Designing a minibinder against a DUF488 domain-containing protein

The target is a DUF488 domain-containing protein from Alphaproteobacteria.

Target sequence: MSIYIKKHCRLYPEPHDGTRLLVMRYWPRGCSRDQFTQWLPELAPSSQLLNWVKAQYQLKSCDPLLLFGSWRDQYISEMETQTRLITALKHRHENGEDITLLCSCHATDQCHRTILRNLILGIRG

Starting binder sequence: GPYARDRRFIVRVVRLAAAGKMSKKDVKAAFRRYMDEHPSPGQFERMVRISRRLMEEHPELAEVIQDVLWDFVAVVMESQQ

In silico complex, binder last:
Amino acid sequence: MSIYIKKHCRLYPEPHDGTRLLVMRYWPRGCSRDQFTQWLPELAPSSQLLNWVKAQYQLKSCDPLLLFGSWRDQYISEMETQTRLITALKHRHENGEDITLLCSCHATDQCHRTILRNLILGIRG
Amino acid sequence: GPYARDRRFIVRVVRLAAAGKMSKKDVKAAFRRYMDEHPSPGQFERMVRISRRLMEEHPELAEVIQDVLWDFVAVVMESQQ
């Protein structure tokens, strides 16, 4: 069983999406409620982290790869307050549930969904 | 492959930006469309590394390449909502 990553409701659903979890801080425009099993904004980066990263790239003063690494580490730290929810998702996956994580990110391997998938699977990511 | 395609895309954007034919808004829109149409594993790191290599190869364009690179970084980070 796998944990899948998809762009949100504007991409074509696949038969094996299973439980569709929206992991965005804000509700995406043009998406209906019934396109998602559950909205979990607590698993998205906080607004404070989003504002911090915006300030950093506007300064253009650091290495982009280091900026992404720092953002990743801060997101992982934020998810430490969500251990109960992440553990529950891990157990559901281990029991055979197909889970799809949804957000608006363009590049999937540079997205909090990829990090979150690894946290659910117990892989440092 | 994805490397050569990403490089050709970045070179095209840099040349147009250097010629004054693309605004910051145009550069960002081009990256959004490109990433949607040609996604590939490791694309963020690859584009950063391509941009750095281009700055080494073309020091006379380094400022333009850096501006284009940070517009790309902004697009990626803005999508993390």

All structures here are predicted, and every verdict on binding is computed from their interfaces rather than measured.

Trial 1. What happens with K24I + D67E + E78Q, in the binder's second and fourth helices? Result: the modelled interaction is essentially unchanged, so the starting sequence remains the working design. Replacing binder K24 removes a positive charge near target K60, but binder position 67 also loses its salt bridge to that lysine, and the effects may cancel. Binder Q78 keeps the glutamate's hydrogen bond to target Y57 and also rests against the ring.

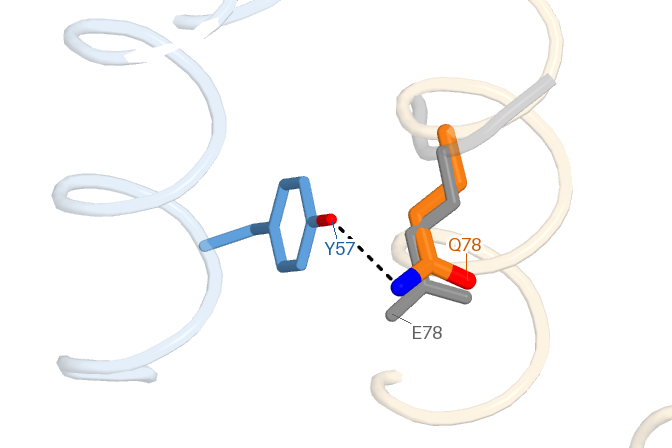
E78Q is shown beside target Y57, with the old side chain gray, the new one orange and the target's residues blue. The close-ups each come from a single predicted structure, whose polar contacts are dashed; the text goes by what most predictions agree on, which may be fewer bonds.

Trial 2. How does V48S, in the binder's third helix, compare? Result: it underperforms in silico and is dropped. The valine lies against target P64 and L65, whereas the smaller, polar serine reaches only L65. This nonpolar patch probably needs a nonpolar partner, and a new contact between binder W70 and target L67 does not make up the difference.

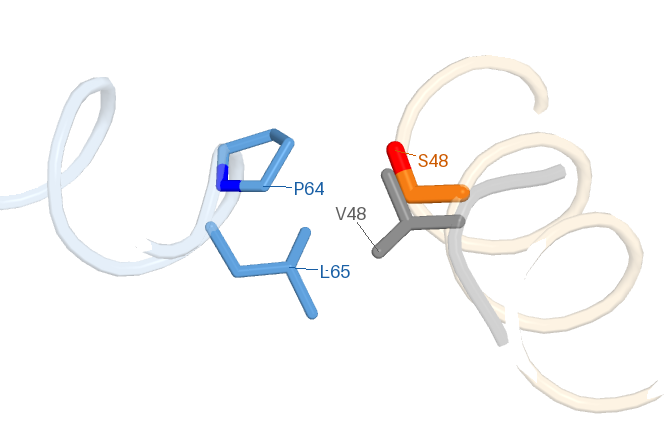
V48S is shown with target P64 and L65.

Trial 3. What does R32S do in the second helix? Result: the calculation has no preference, and the working design stays as it is. The arginine only grazes target H106, while the serine forms a hydrogen bond with it. Such a bond may gain little if it merely replaces bonds to water.

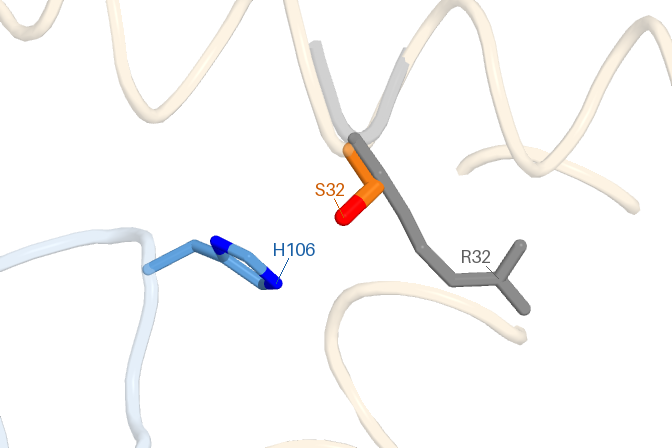
R32S is shown with target H106.

Trial 4. Where does K24H + F44M + E45L lead? Result: the variant is expected to be a weaker binder and is set aside. In the third helix, binder F44 spans target P64, L65, F68 and Q110, but methionine keeps only F68 and Q110. Binder V48 also loses target P64. Binder L45 touches target L65 as the glutamate does, and binder H24 has no lasting contact. Thinner coverage of the nonpolar patch is a plausible cause, although the substitutions are not tested separately.

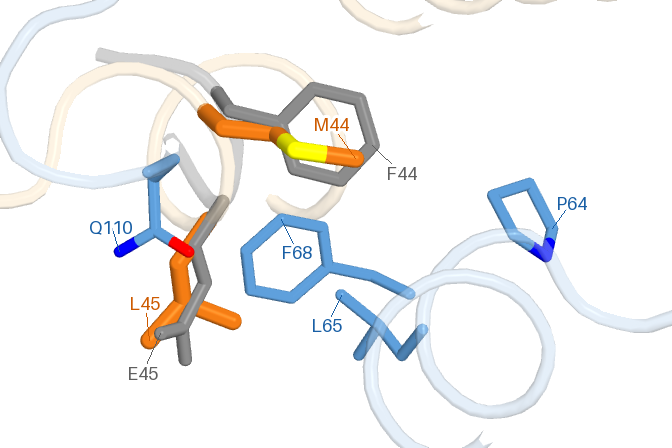
F44M and E45L are shown with target P64, L65, F68 and Q110.

Trial 5. What is the effect of V76F, in the fourth helix? Result: the modelled interaction gets stronger, and this becomes the working design. The valine only brushes target Q110, while phenylalanine settles against both Q110 and target F68. The large ring seems to fill space that valine leaves empty. Nearby, binder F44 gives up its packing against target Q110, but the backbones of binder Q43 and F44 now hydrogen-bond to that residue.

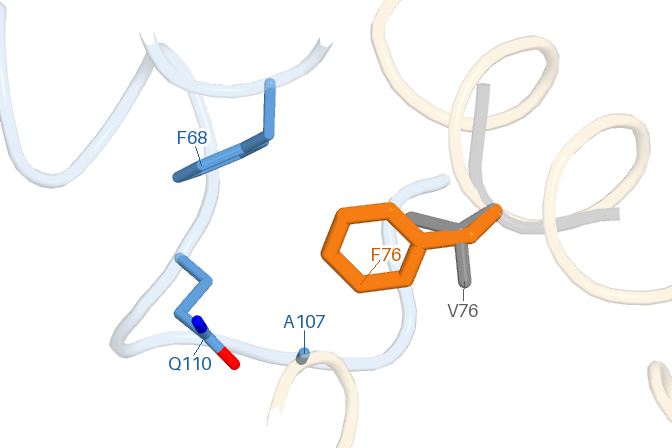
V76F is shown with target F68, A107 and Q110.

Trial 6. How does the design respond to R32W + P41A + V73L? Result: it underperforms by a wide margin in silico, and none of these is kept. Binder W32 gains contact with target H106, binder position 41 stays at the fringe of target D109, and binder L73 meets target P64 as the valine does. The losses lie elsewhere: binder F44 leaves target P64, binder W70 leaves target C62, and binder E78 loses its hydrogen bond to target Y57. The longer leucine may crowd its neighbors, or removing proline may loosen the loop, but neither explanation is isolated.

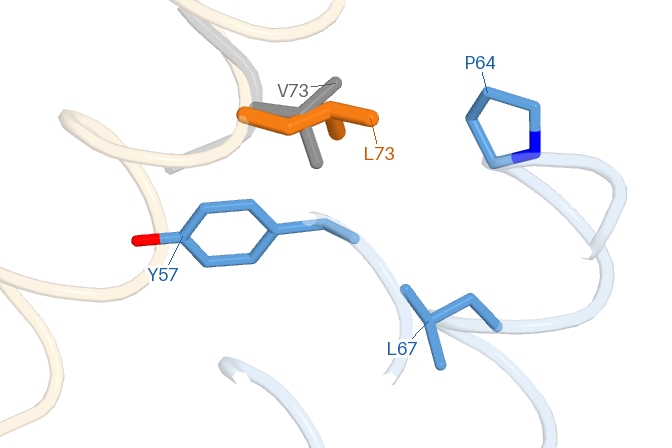
V73L is shown with target Y57, P64 and L67.

Trial 7. What comes of V48S + R49L + R52V, all in the third helix? Result: the calculation disfavors the combination, so it is discarded. Binder S48 has only glancing contact with target P64 and L65, and binder V52 cannot make the arginine's salt bridge to target D63. Binder L49 does move against target L65, and the fourth helix picks up contacts, but these do not compensate. Since V48S is unfavorable alone, the cost of losing the salt bridge remains uncertain.

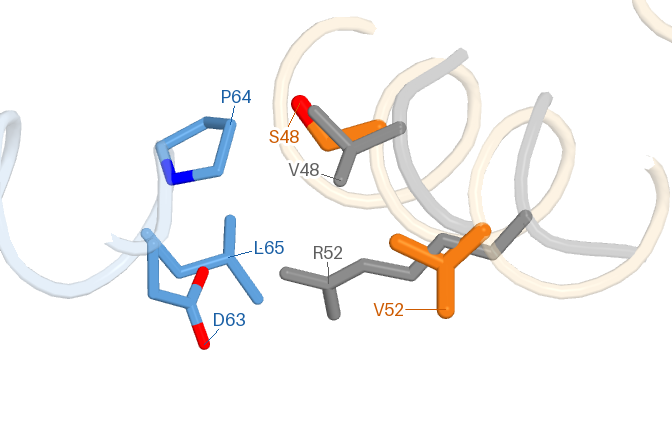
V48S and R52V are shown with target D63, P64 and L65.

Trial 8. How does E45D + R49M + L69A fare? Result: it performs about as well as the working design in silico and is not adopted. Binder D45 stays against target L65 and adds a hydrogen bond to target Q110. Binder position 49 remains marginal to target L65, and A69 gives up the leucine's faint contact with target P64. Contacts lost by binder E78 and Q80, with target Y57 and C111 respectively, may offset the new bond.

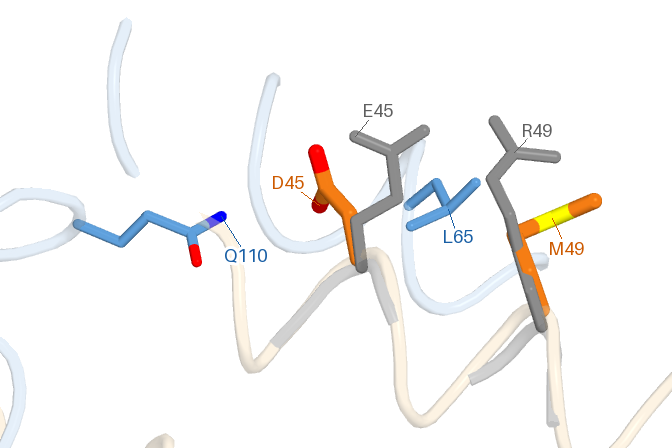
E45D and R49M are shown with target L65 and Q110.

Trial 9. What follows from M77F, in the fourth helix? Result: it outperforms the working design in silico and takes its place. The methionine sits among target V53, Y57, F68 and W71, and phenylalanine keeps these while also reaching target L67. A broad, rigid ring probably fills this largely aromatic pocket better than a flexible chain. The gain comes even though binder E78 loses target Y57 and binder Q80 loses a hydrogen bond to the backbone of target Q110.

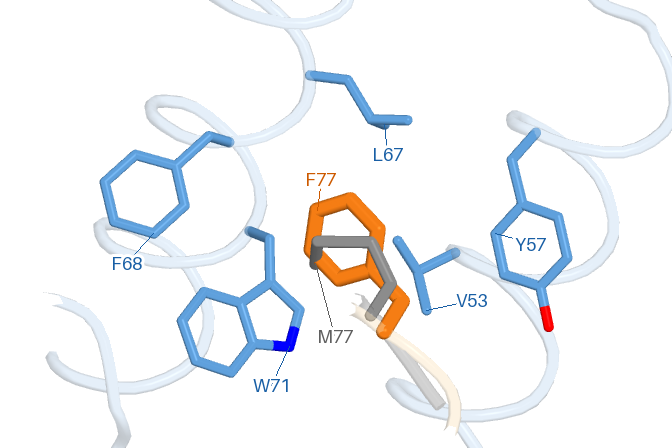
M77F is shown with target V53, Y57, L67, F68 and W71.

Trial 10. What does the calculation make of Q43Y + F77Y + Q81W? Result: the modelled interaction gets weaker, and the working design is retained. Binder Y43 adds contact with target A107, but Y77 loses the phenylalanine's contacts with target L67 and F68. At the binder's C-terminus, W81 lies against target Y26, L50 and K54, while the backbone hydrogen bond to target R25 disappears. The added bulk may shift how the fourth helix sits, though no single substitution can be blamed.

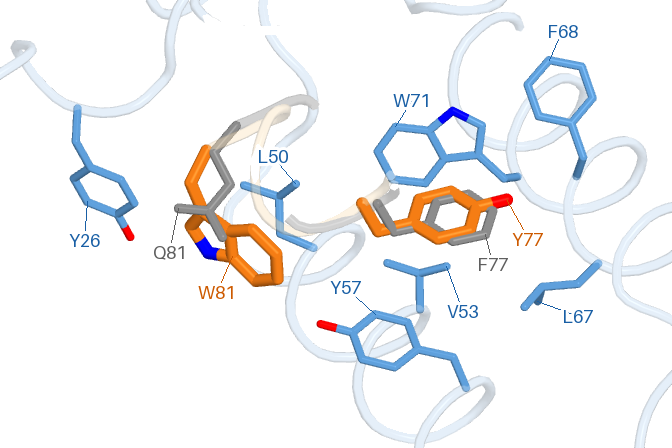
Q81W and F77Y are shown with target Y26, L50, V53, Y57, L67, F68 and W71.

Trial 11. What happens with E45D + L61R + Q80M? Result: the calculation favors this set, and all of it is carried forward. Binder D45 again hydrogen-bonds to target Q110, while loop position 61 stays away from the target. Binder M80 keeps contact with target W71 and C105, giving up the glutamine's contact with target C111 and its hydrogen bond to the backbone of target H112. Binder Q81 gains a backbone hydrogen bond with target Y26. Methionine may suit the tryptophan and cysteine better than a polar amide does, but the credit belongs to the group.

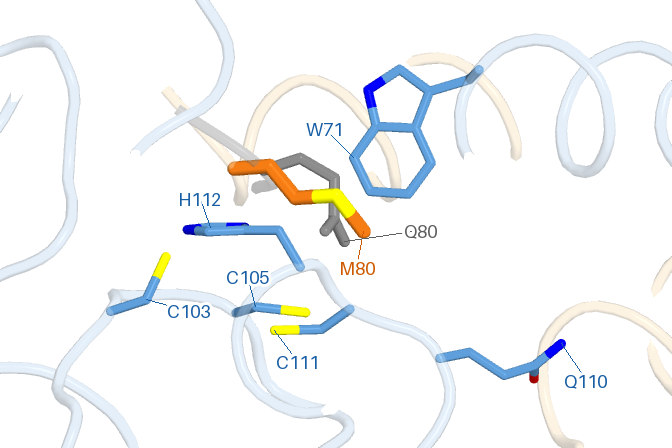
Q80M is shown with target W71, C103, C105, Q110, C111 and H112.

Trial 12. How does F44Y + A74L + F77Y compare? Result: the variant is expected to be a stronger binder and becomes the working design. Binder Y44 stays against target P64 and F68 and hydrogen-bonds to the backbone of P64, although its contacts with target L65 and Q110 go. Binder Y77 lets go of target Y57 but holds V53, L67, F68 and W71, and hydrogen-bonds to the backbone of F68. Binder L74 offers target Y57 a larger nonpolar surface than alanine, and binder W70 extends to target Q56 and L67. F77Y also appears in trial 10, without the backbone bond, so its value probably depends on the surrounding residues.

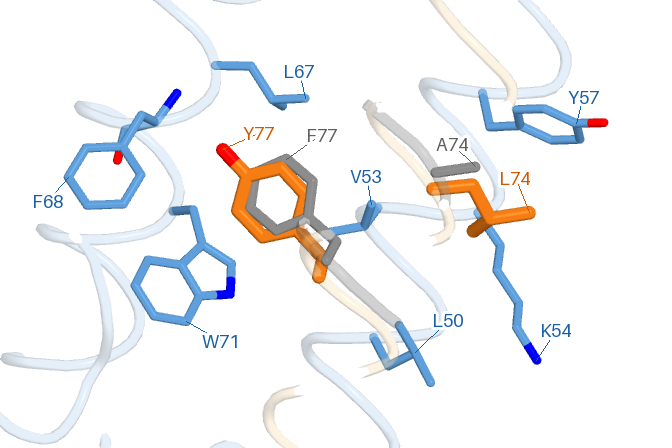
F77Y and A74L are shown with target L50, V53, K54, Y57, L67, F68 and W71.

Trial 13. What does D67N + F76A + E78D do to the fourth helix? Result: the modelled interaction gets much weaker, and the set is rejected. Binder F76 by now lies against target F68, A107 and Q110, and alanine keeps none of these. The other substitutions change little locally: binder position 67 still skims target K60, and position 78 still touches target L50. Losing the ring is the likeliest cause, in keeping with trial 5.

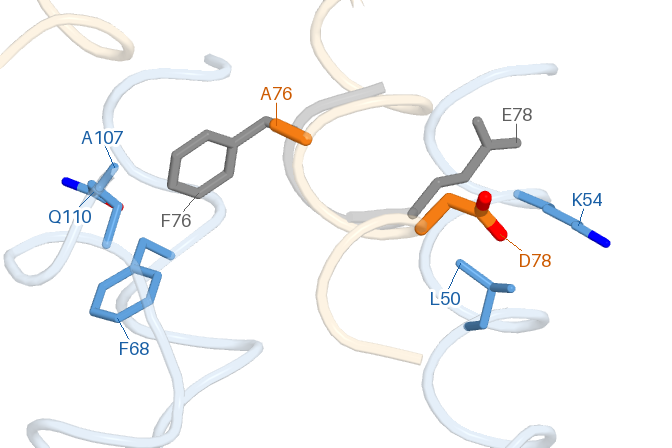
F76A and E78D are shown with target L50, K54, F68, A107 and Q110.

Trial 14. Where does L69I, also in the fourth helix, leave the design? Result: the calculation rates it about level, so leucine stays. The leucine only brushes target P64, and isoleucine makes no lasting contact, which suggests that this position contributes little. Binder D36 also loses its salt bridge to target R10, at no evident cost.

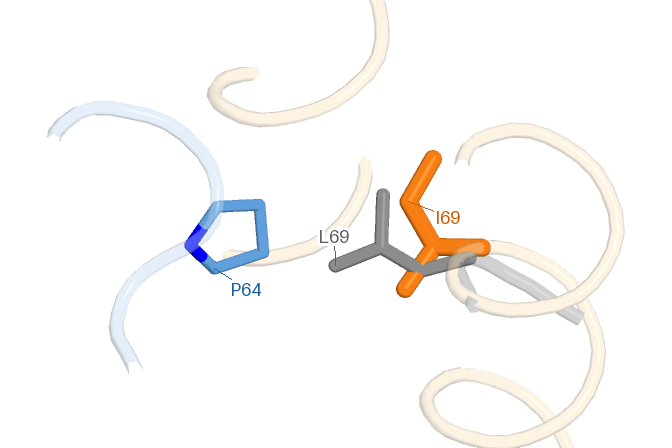
L69I is shown with target P64.

Trial 15. What is the effect of D36N, in the second helix? Result: predicted binding is about the same, and the aspartate is kept. It forms salt bridges with target K7 and R10, whereas neutral asparagine hydrogen-bonds to K7. Both keep a backbone hydrogen bond to target R10, and both touch and hydrogen-bond to target H106. Hydrogen bonding therefore appears sufficient here, even without the charge.

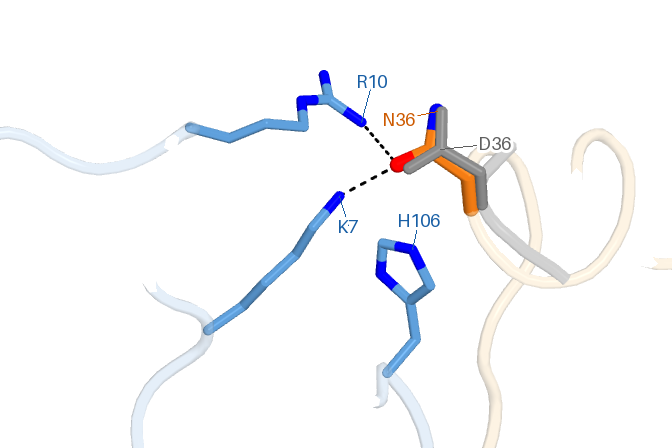
D36N is shown with target K7, R10 and H106.

Trial 16. How does R49I + D67W + Y77I fare? Result: it is disfavored by the calculation and is not taken forward. Binder I77 still meets target V53, F68 and W71, but it loses target L67 and has no hydroxyl to offer the backbone of F68. Binder I49 loses the contact that arginine now makes with target L65, and W67 remains peripheral to target K60. A less complete fit at binder position 77 is a reasonable explanation, though position 49 may contribute.

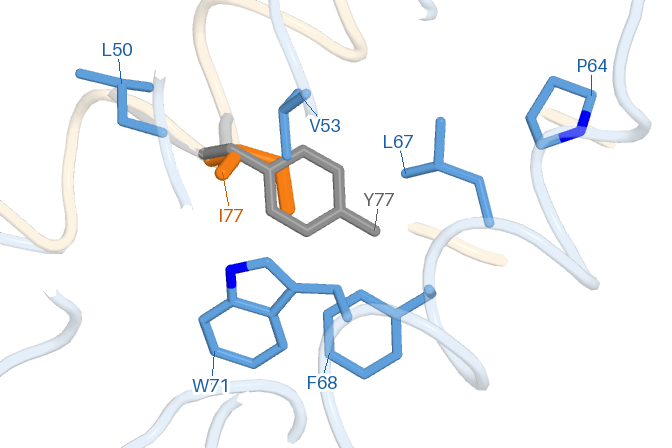
Y77I is shown with target L50, V53, P64, L67, F68 and W71.

Trial 17. What comes of F76L on its own? Result: it underperforms in silico, so phenylalanine stays. Leucine loses target F68 and only grazes target C105, A107 and Q110. Binder Y77 also loses its hydrogen bond to the backbone of target F68, and binder D36 its salt bridge to target R10. Together with the valine and alanine variants, this suggests that the site needs the size and flat shape of a ring as well as nonpolar character.

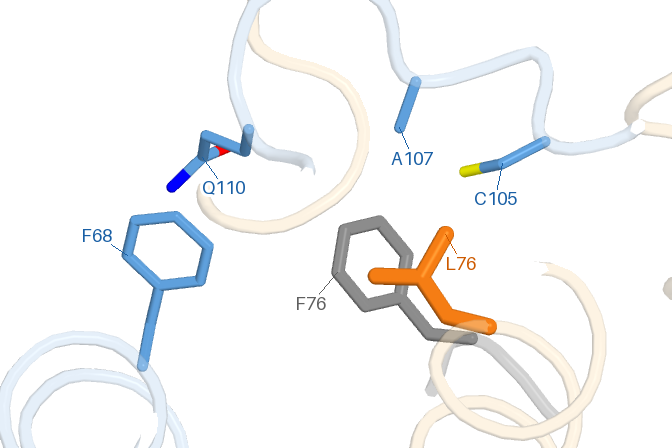
F76L is shown with target F68, C105, A107 and Q110.

The best design overall is the one from trial 12, which differs from the start by F44Y + E45D + L61R + A74L + V76F + M77Y + Q80M. It has a confidently predicted interface and is expected to be a much stronger binder than the starting design.

Final binder sequence: GPYARDRRFIVRVVRLAAAGKMSKKDVKAAFRRYMDEHPSPGQYDRMVRISRRLMEEHPERAEVIQDVLWDFVLVFYESMQ

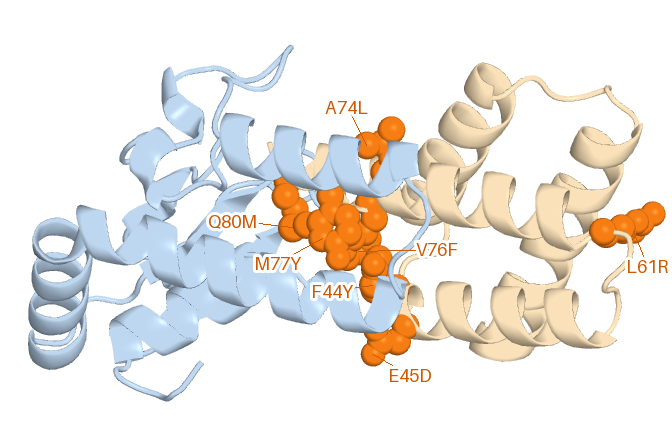
The whole final complex is shown with the target pale blue, the binder pale orange and the side chains that differ from the start as orange spheres.

For this target, the predictions favor aromatic side chains around target F68. The clearest cases are phenylalanine at binder position 76, against target F68, A107 and Q110, and a ring at binder position 77, among target V53, L67, F68 and W71. Phenylalanine is favored over methionine at 77, and tyrosine is favored in the company of binder Y44 and L74. The patch at target P64 and L65 is best served by a ring at binder position 44 and nonpolar valine at 48, with binder W70 and V73 also covering P64. Binder D45 and M80 belong to a favored combination, though neither is tested alone.

Polar contacts surround this core. Binder position 36 accepts aspartate or asparagine facing target K7, R10 and H106, binder R52 pairs with target D63, and the binder's C-terminal backbone bonds to target R25 and Y26. Binder positions 32 and 69 tolerate some variation. The calculations argue against smaller aliphatic side chains at 76 and serine at 48 and, less directly, against methionine at 44, isoleucine at 77 and added bulk that displaces existing contacts.